A cysteine, flanked in the sequence by nearby tyrosines, marks the site on our target, a bacterial glutaredoxin. Glutaredoxins are small proteins that use cysteine for thiol-disulfide exchange.

Target sequence: MATVEIYASPYCGYCHRAKRLLQDRNIPFEEIDVVMDPKRRQEMVQRAGGAQTVPQVFINGRHIGGSDQLAELDRAGRLQALLDTPENAAGADPA

Starting nanobody: EVQLVESGGGVVQPGGSLRLSCAASGFTFRFAAMYWYRQAAGIERELIASISPRGRANYVDSVKGRFTISRDNSENTMYLQMNSLRAEDTGLYYCAAILVTPAPGGTARVDLYWGQGTLVTVSS

None of these binders has been made or tested, so every structure and binding effect is a prediction. Numbering is sequential along each chain and follows no antibody scheme.

The starting nanobody reaches the target mostly through CDR3, its third binding loop. Replacements are always in the binder, and each round builds on the running best, initially this design.

## Round 1

What happens when CDR3 takes A108F and L112V?

Result: The design is predicted to bind far more weakly. Binder A108 originally rests against target Y14 and forms a backbone hydrogen bond with target V54, while L112 meets target V35. The variant has no reliable pose, so crowding by phenylalanine is only a guess.

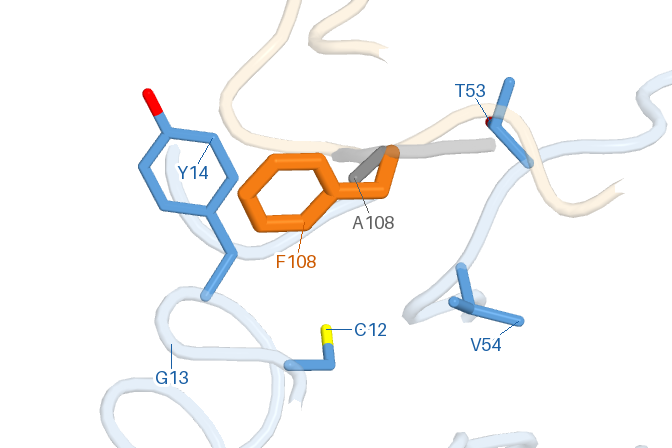
A108F near target C12, Y14 and V54, with the old side chain gray, the new one orange and target residues blue. The close-ups each come from a single predicted structure, whose polar contacts are dashed; a bond that most other predictions lack is treated as absent in the text.

## Round 2

How do two smaller CDR3 side chains, R109S and V110A, fare?

Result: Predicted binding is much weaker. Beforehand, R109 hydrogen-bonds to target Q52, and V110 touches target S9 while its backbone bonds to target R41. Trimming both may remove useful support, though the new complex is too uncertain to tell.

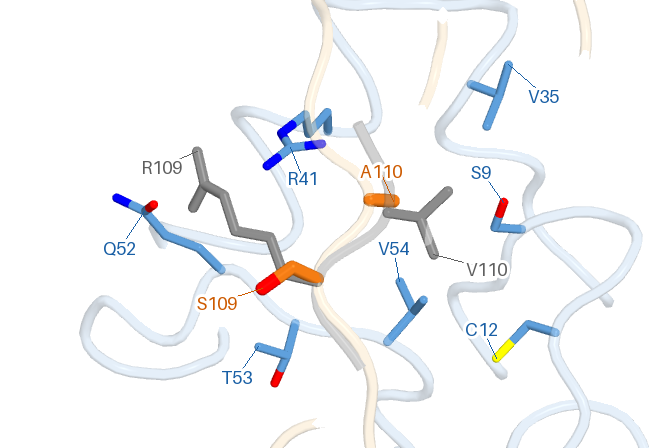
R109S and V110A with target S9, R41 and Q52.

## Round 3

What about Y35W in CDR1, with G105K and G106Y in CDR3?

Result: This variant is expected to bind more weakly. Binder Y35 starts against target Y11, and the glycines make backbone hydrogen bonds at target S67 and D68. Larger residues could disturb that close approach, but no dependable structure emerges.

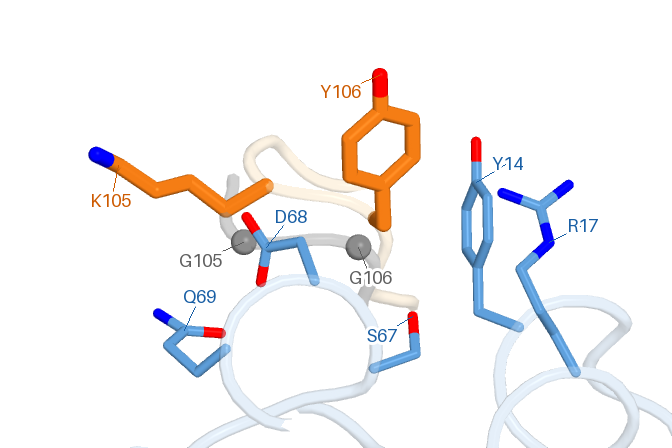
G105K and G106Y beside target Y14, S67 and D68.

## Round 4

What follows from G106H and A108N in CDR3?

Result: The pair is predicted to bind more tightly and becomes the running best. H106 exchanges glycine's backbone bonds for packing against target Y14 and D68 and a hydrogen bond to D68, plausible work for a polar ring. N108 keeps the backbone bond to target V54 and packs against target C12 instead of Y14.

The pose also shifts. Binder Y35 leaves target Y11, bonds to the backbone of target V35, and joins binder I98 against target P38. Binder G105 and T107 lose their bonds to target D68 and T53, respectively. Neither replacement can take sole credit.

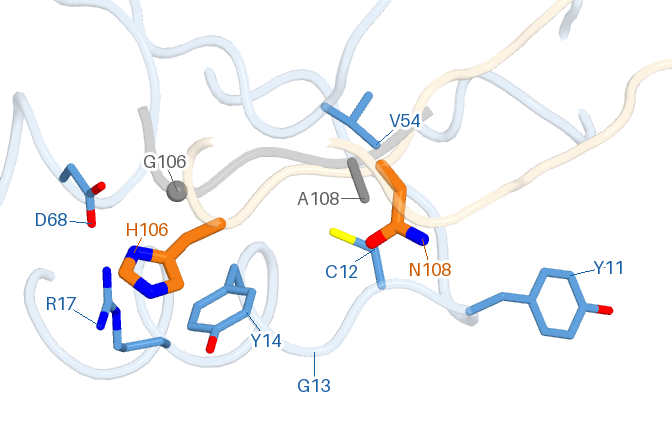
G106H and A108N among target C12, Y14, V54 and D68.

## Round 5

Where do Y35N and N108F lead?

Result: They lead to weaker predicted binding. F108 retains the bond to target V54 and adds contact with target Y14, but N35 loses tyrosine's hold on target V35 and P38. Other packing at target P38 and R41 also disappears, perhaps outweighing the gains.

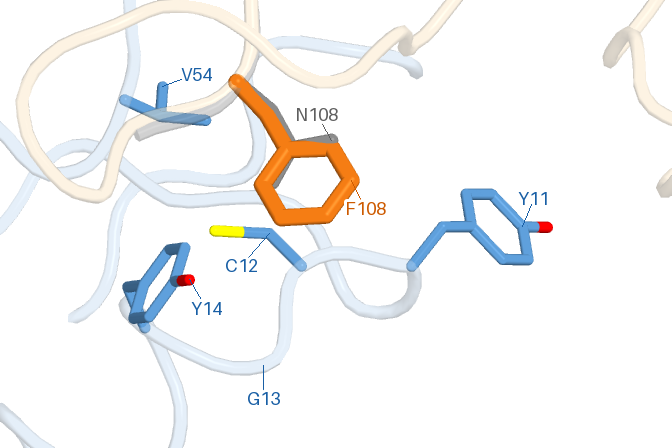
N108F beside target C12, Y14 and V54.

## Round 6

And if Y35N comes with I98L in CDR3?

Result: Again the design is predicted to bind more weakly. N35 only brushes target P38, and L98 keeps target V35 but loses P38. Asparagine may be too short to do tyrosine's job.

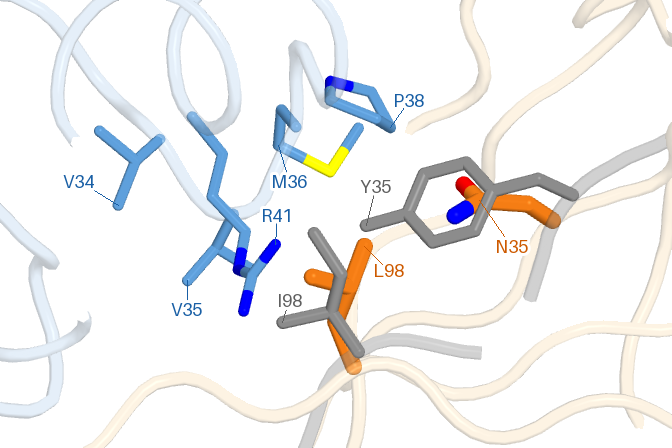
Y35N and I98L near target V35, M36 and P38.

## Round 7

What if CDR3 is pared down by H106G, T107G and N108A?

Result: Modelled binding weakens. A108 preserves the contacts with target C12 and V54, but the glycines give up packing against target Y14, D68 and T53, along with the D68 hydrogen bond. The bond to target V54 apparently cannot compensate.

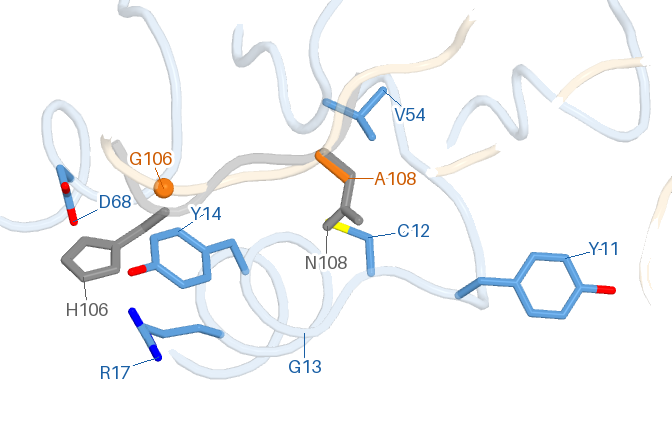
H106G and N108A with target C12, Y14 and D68.

## Round 8

How does CDR3 take three amides, T107Q, R109N and L112Q?

Result: Tighter binding is predicted, and all three enter the running best. Q107 adds a hydrogen bond to target T53, perhaps through its longer reach. N109 stays marginal, and Q112 still lies against target R41. Binder I98 gains packing on that arginine, while binder V110 trades its packing there for target T53.

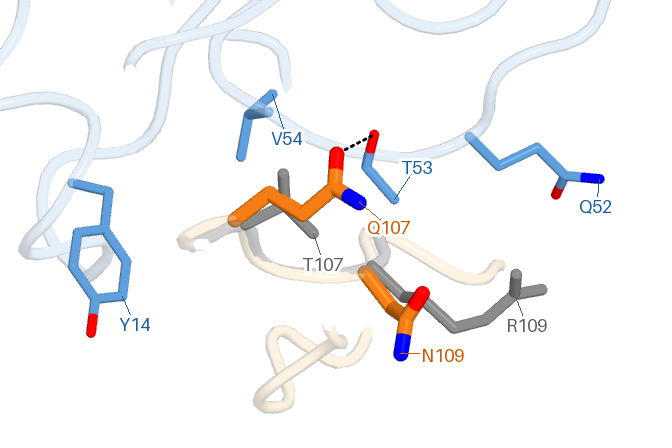
T107Q and R109N near target Q52 and T53.

## Round 9

What do A33S in CDR1 and N108K do?

Result: The variant is computed to bind more weakly. S33 grazes target V35 as alanine does, and K108 keeps asparagine's contacts with target C12 and V54. The contacts do not explain the decline.

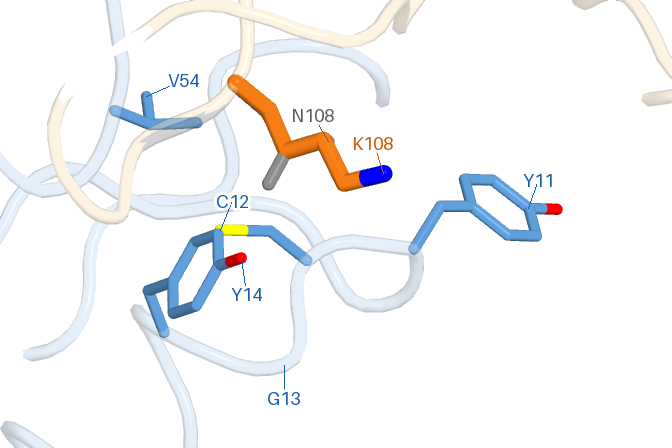
N108K beside target C12, Y14 and V54.

## Round 10

How does binding respond to A103S and Q112E in CDR3?

Result: It is predicted to be far weaker. E112 forms a salt bridge with target R41, and S103 loses only a faint touch on target T53, leaving the drop unexplained. Pairing opposite charges guarantees no gain, since both must shed water to meet.

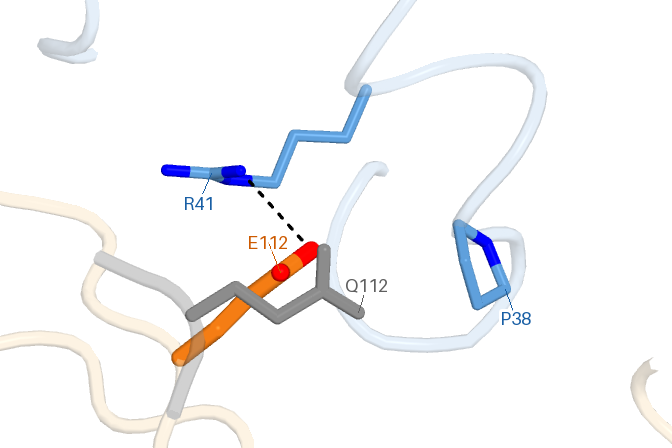
Q112E with target P38 and R41.

## Round 11

What comes of N58H in CDR2 and G105V in CDR3?

Result: Expected binding is weaker. H58 skims target M36, V105 remains barely in reach of target D68, and binder V110 loses its packing against target T53. Valine may restrict the loop, but its effect is not isolated.

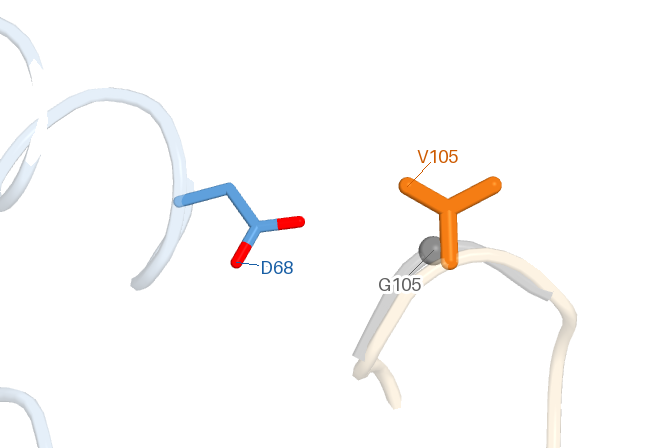
G105V near target D68.

## Round 12

What about two isoleucines, N108I and V110I?

Result: The design is predicted to bind much more weakly. In the running best, N108 bonds to target V54, while V110 nestles against target V34, T53 and V54. Isoleucine might fit poorly at either position, but there is no trustworthy pose to check.

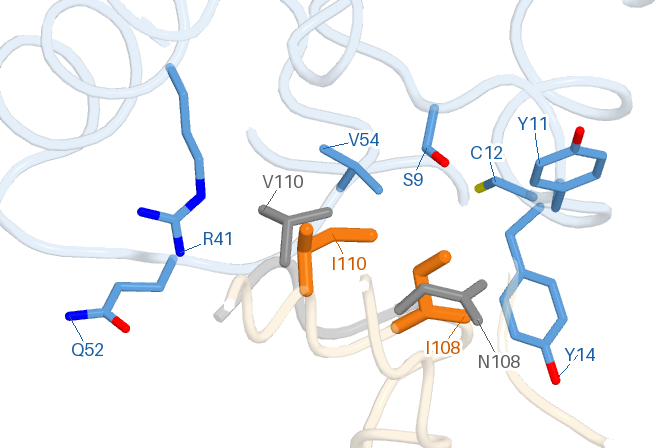
N108I and V110I among target C12, R41, Q52 and V54.

## Round 13

Which way do Y35K and H106L move the design?

Result: They move it toward far weaker predicted binding. Both remove rings that pack and hydrogen-bond, one at target V35 and P38, the other at target Y14 and D68. Those losses are a plausible cause, although the variant's placement is uncertain.

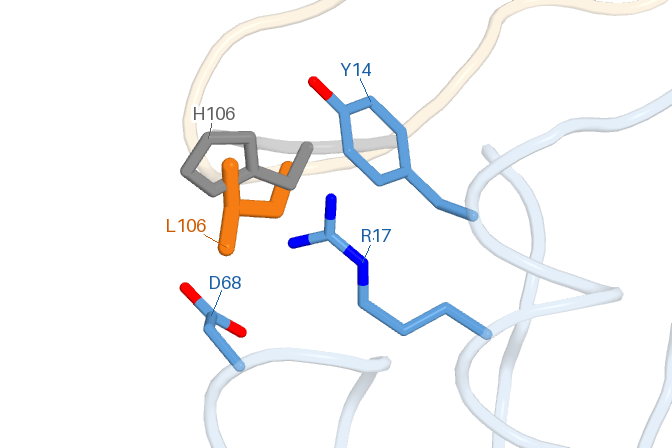
H106L beside target Y14, R17 and D68.

## Round 14

What if H106G and N108A restore two starting residues?

Result: Computed binding becomes much weaker. A108 holds the contacts with target C12 and V54, whereas G106 merely brushes target Y14 and D68, and binder V110 slips off target T53. This suggests that histidine matters, without separating the two replacements.

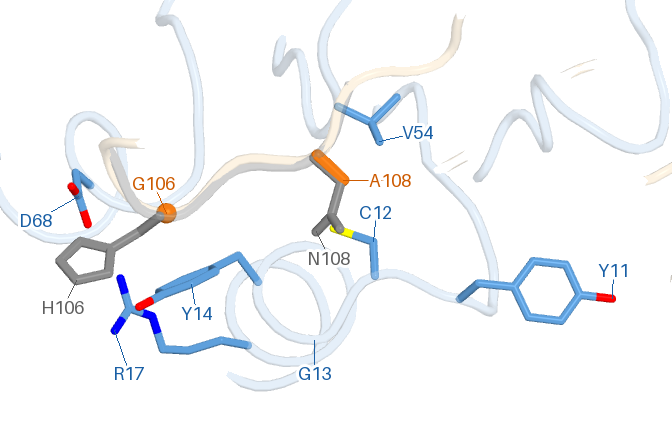
H106G and N108A near target C12, Y14, V54 and D68.

## Round 15

And H106G and N108A together with Q112L?

Result: This too is predicted to bind far more weakly than the running best. It replaces side chains that meet target Y14, D68, C12 and R41, and yields no clear pose. Restoring leucine does not rescue the pair.

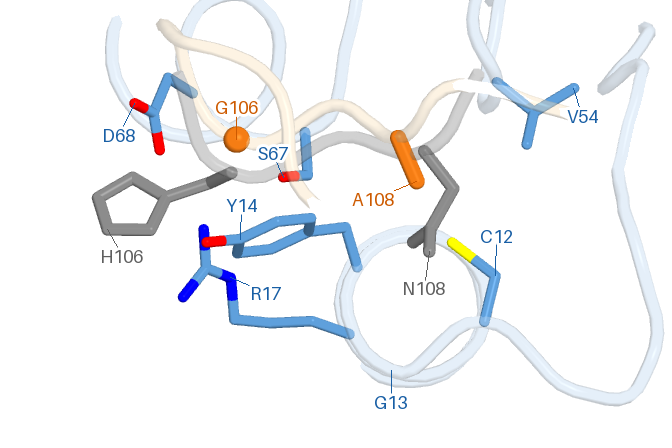
H106G and N108A with target C12, Y14, S67 and D68.

## Round 16

How do H106Y and Q107S compare?

Result: They are expected to weaken binding. Y106 still packs against target Y14 and D68 but lacks the hydrogen bond, and the shorter S107 loses its bond to target T53. Packing alone seems insufficient along this stretch.

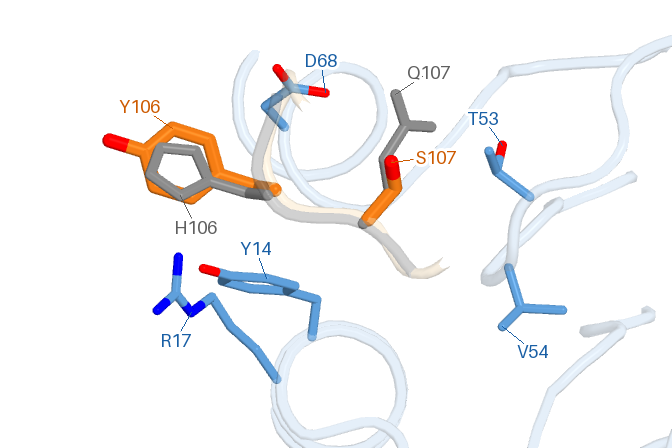
H106Y and Q107S near target Y14, T53 and D68.

## Round 17

What happens with H106L, D111E and Q112N in CDR3?

Result: Much weaker binding is predicted. Leucine cannot reproduce histidine's side-chain hydrogen bonding, and asparagine may fall short of target R41, which binder D111 scarcely touches. Without a credible pose, these remain inferences.

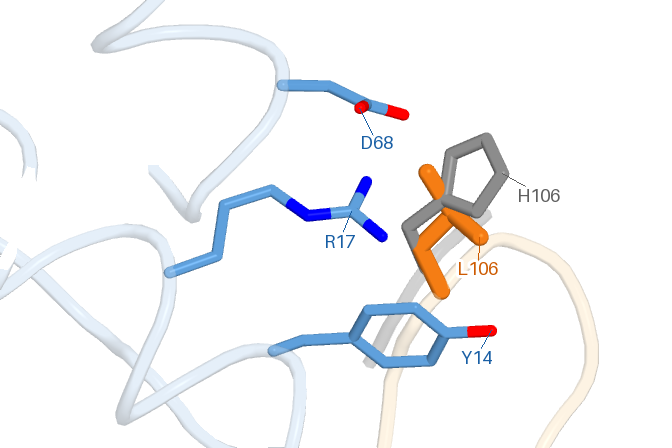
H106L with target Y14, R17 and D68.

## Round 18

What do A33Y in CDR1 and D111N in CDR3 bring?

Result: The design is predicted to bind more tightly and becomes the running best. Where alanine hardly reaches target V35, Y33 packs against target P10 and V35, nonpolar surfaces suited to a ring. N111 stays peripheral, while binder V100 and N108 lose packing on target Y11 and C12, respectively. The added ring and the removed charge could each contribute.

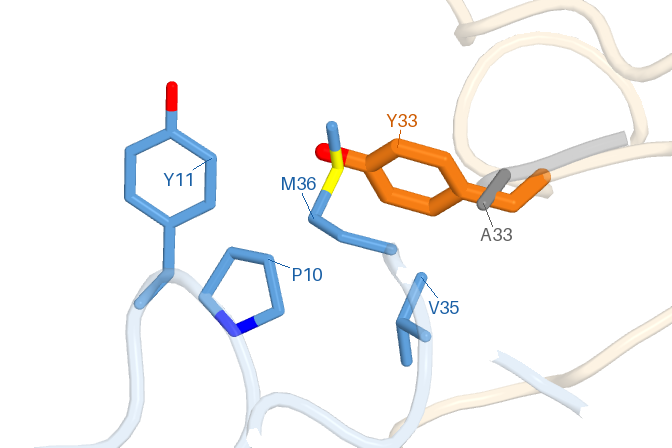
A33Y beside target P10, Y11, V35 and M36.

## What the target wants

The best design overall comes from round 18: EVQLVESGGGVVQPGGSLRLSCAASGFTFRFAYMYWYRQAAGIERELIASISPRGRANYVDSVKGRFTISRDNSENTMYLQMNSLRAEDTGLYYCAAILVTPAPGHQNNVNQYWGQGTLVTVSS

It carries A33Y, G106H, T107Q, A108N, R109N, D111N and L112Q. It is predicted to bind far more tightly than the start, with a confidently modelled interface.

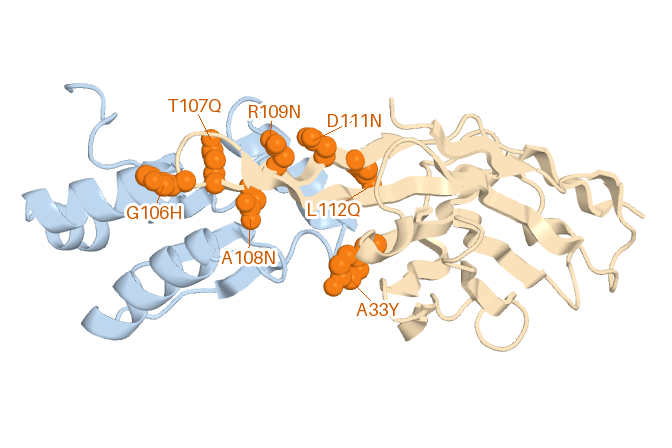
The final complex, with the target pale blue, the binder pale orange and side chains that differ from the start as orange spheres.

In CDR3, the predictions favor histidine at 106 to pack against target Y14 and bond to target D68, and glutamine at 107 to reach target T53. Asparagine is favored at 108, where the backbone bonds to target V54. Valine at 110 offers compact packing on target V34, T53 and V54, with backbone bonds to target R41 and Q52, while neutral Q112 lies against target R41.

Across target P10, V35 and P38, they favor aromatic and aliphatic cover from binder Y33, Y35, I98 and framework L47, with Y35 also supplying a hydrogen bond.

The predictions discourage losing the hydrogen-bonding rings at binder positions 35 and 106, shrinking 107, placing large residues at 108, resizing 110 or putting a negative charge at 112. Because every round combines replacements, each of these preferences remains an inference.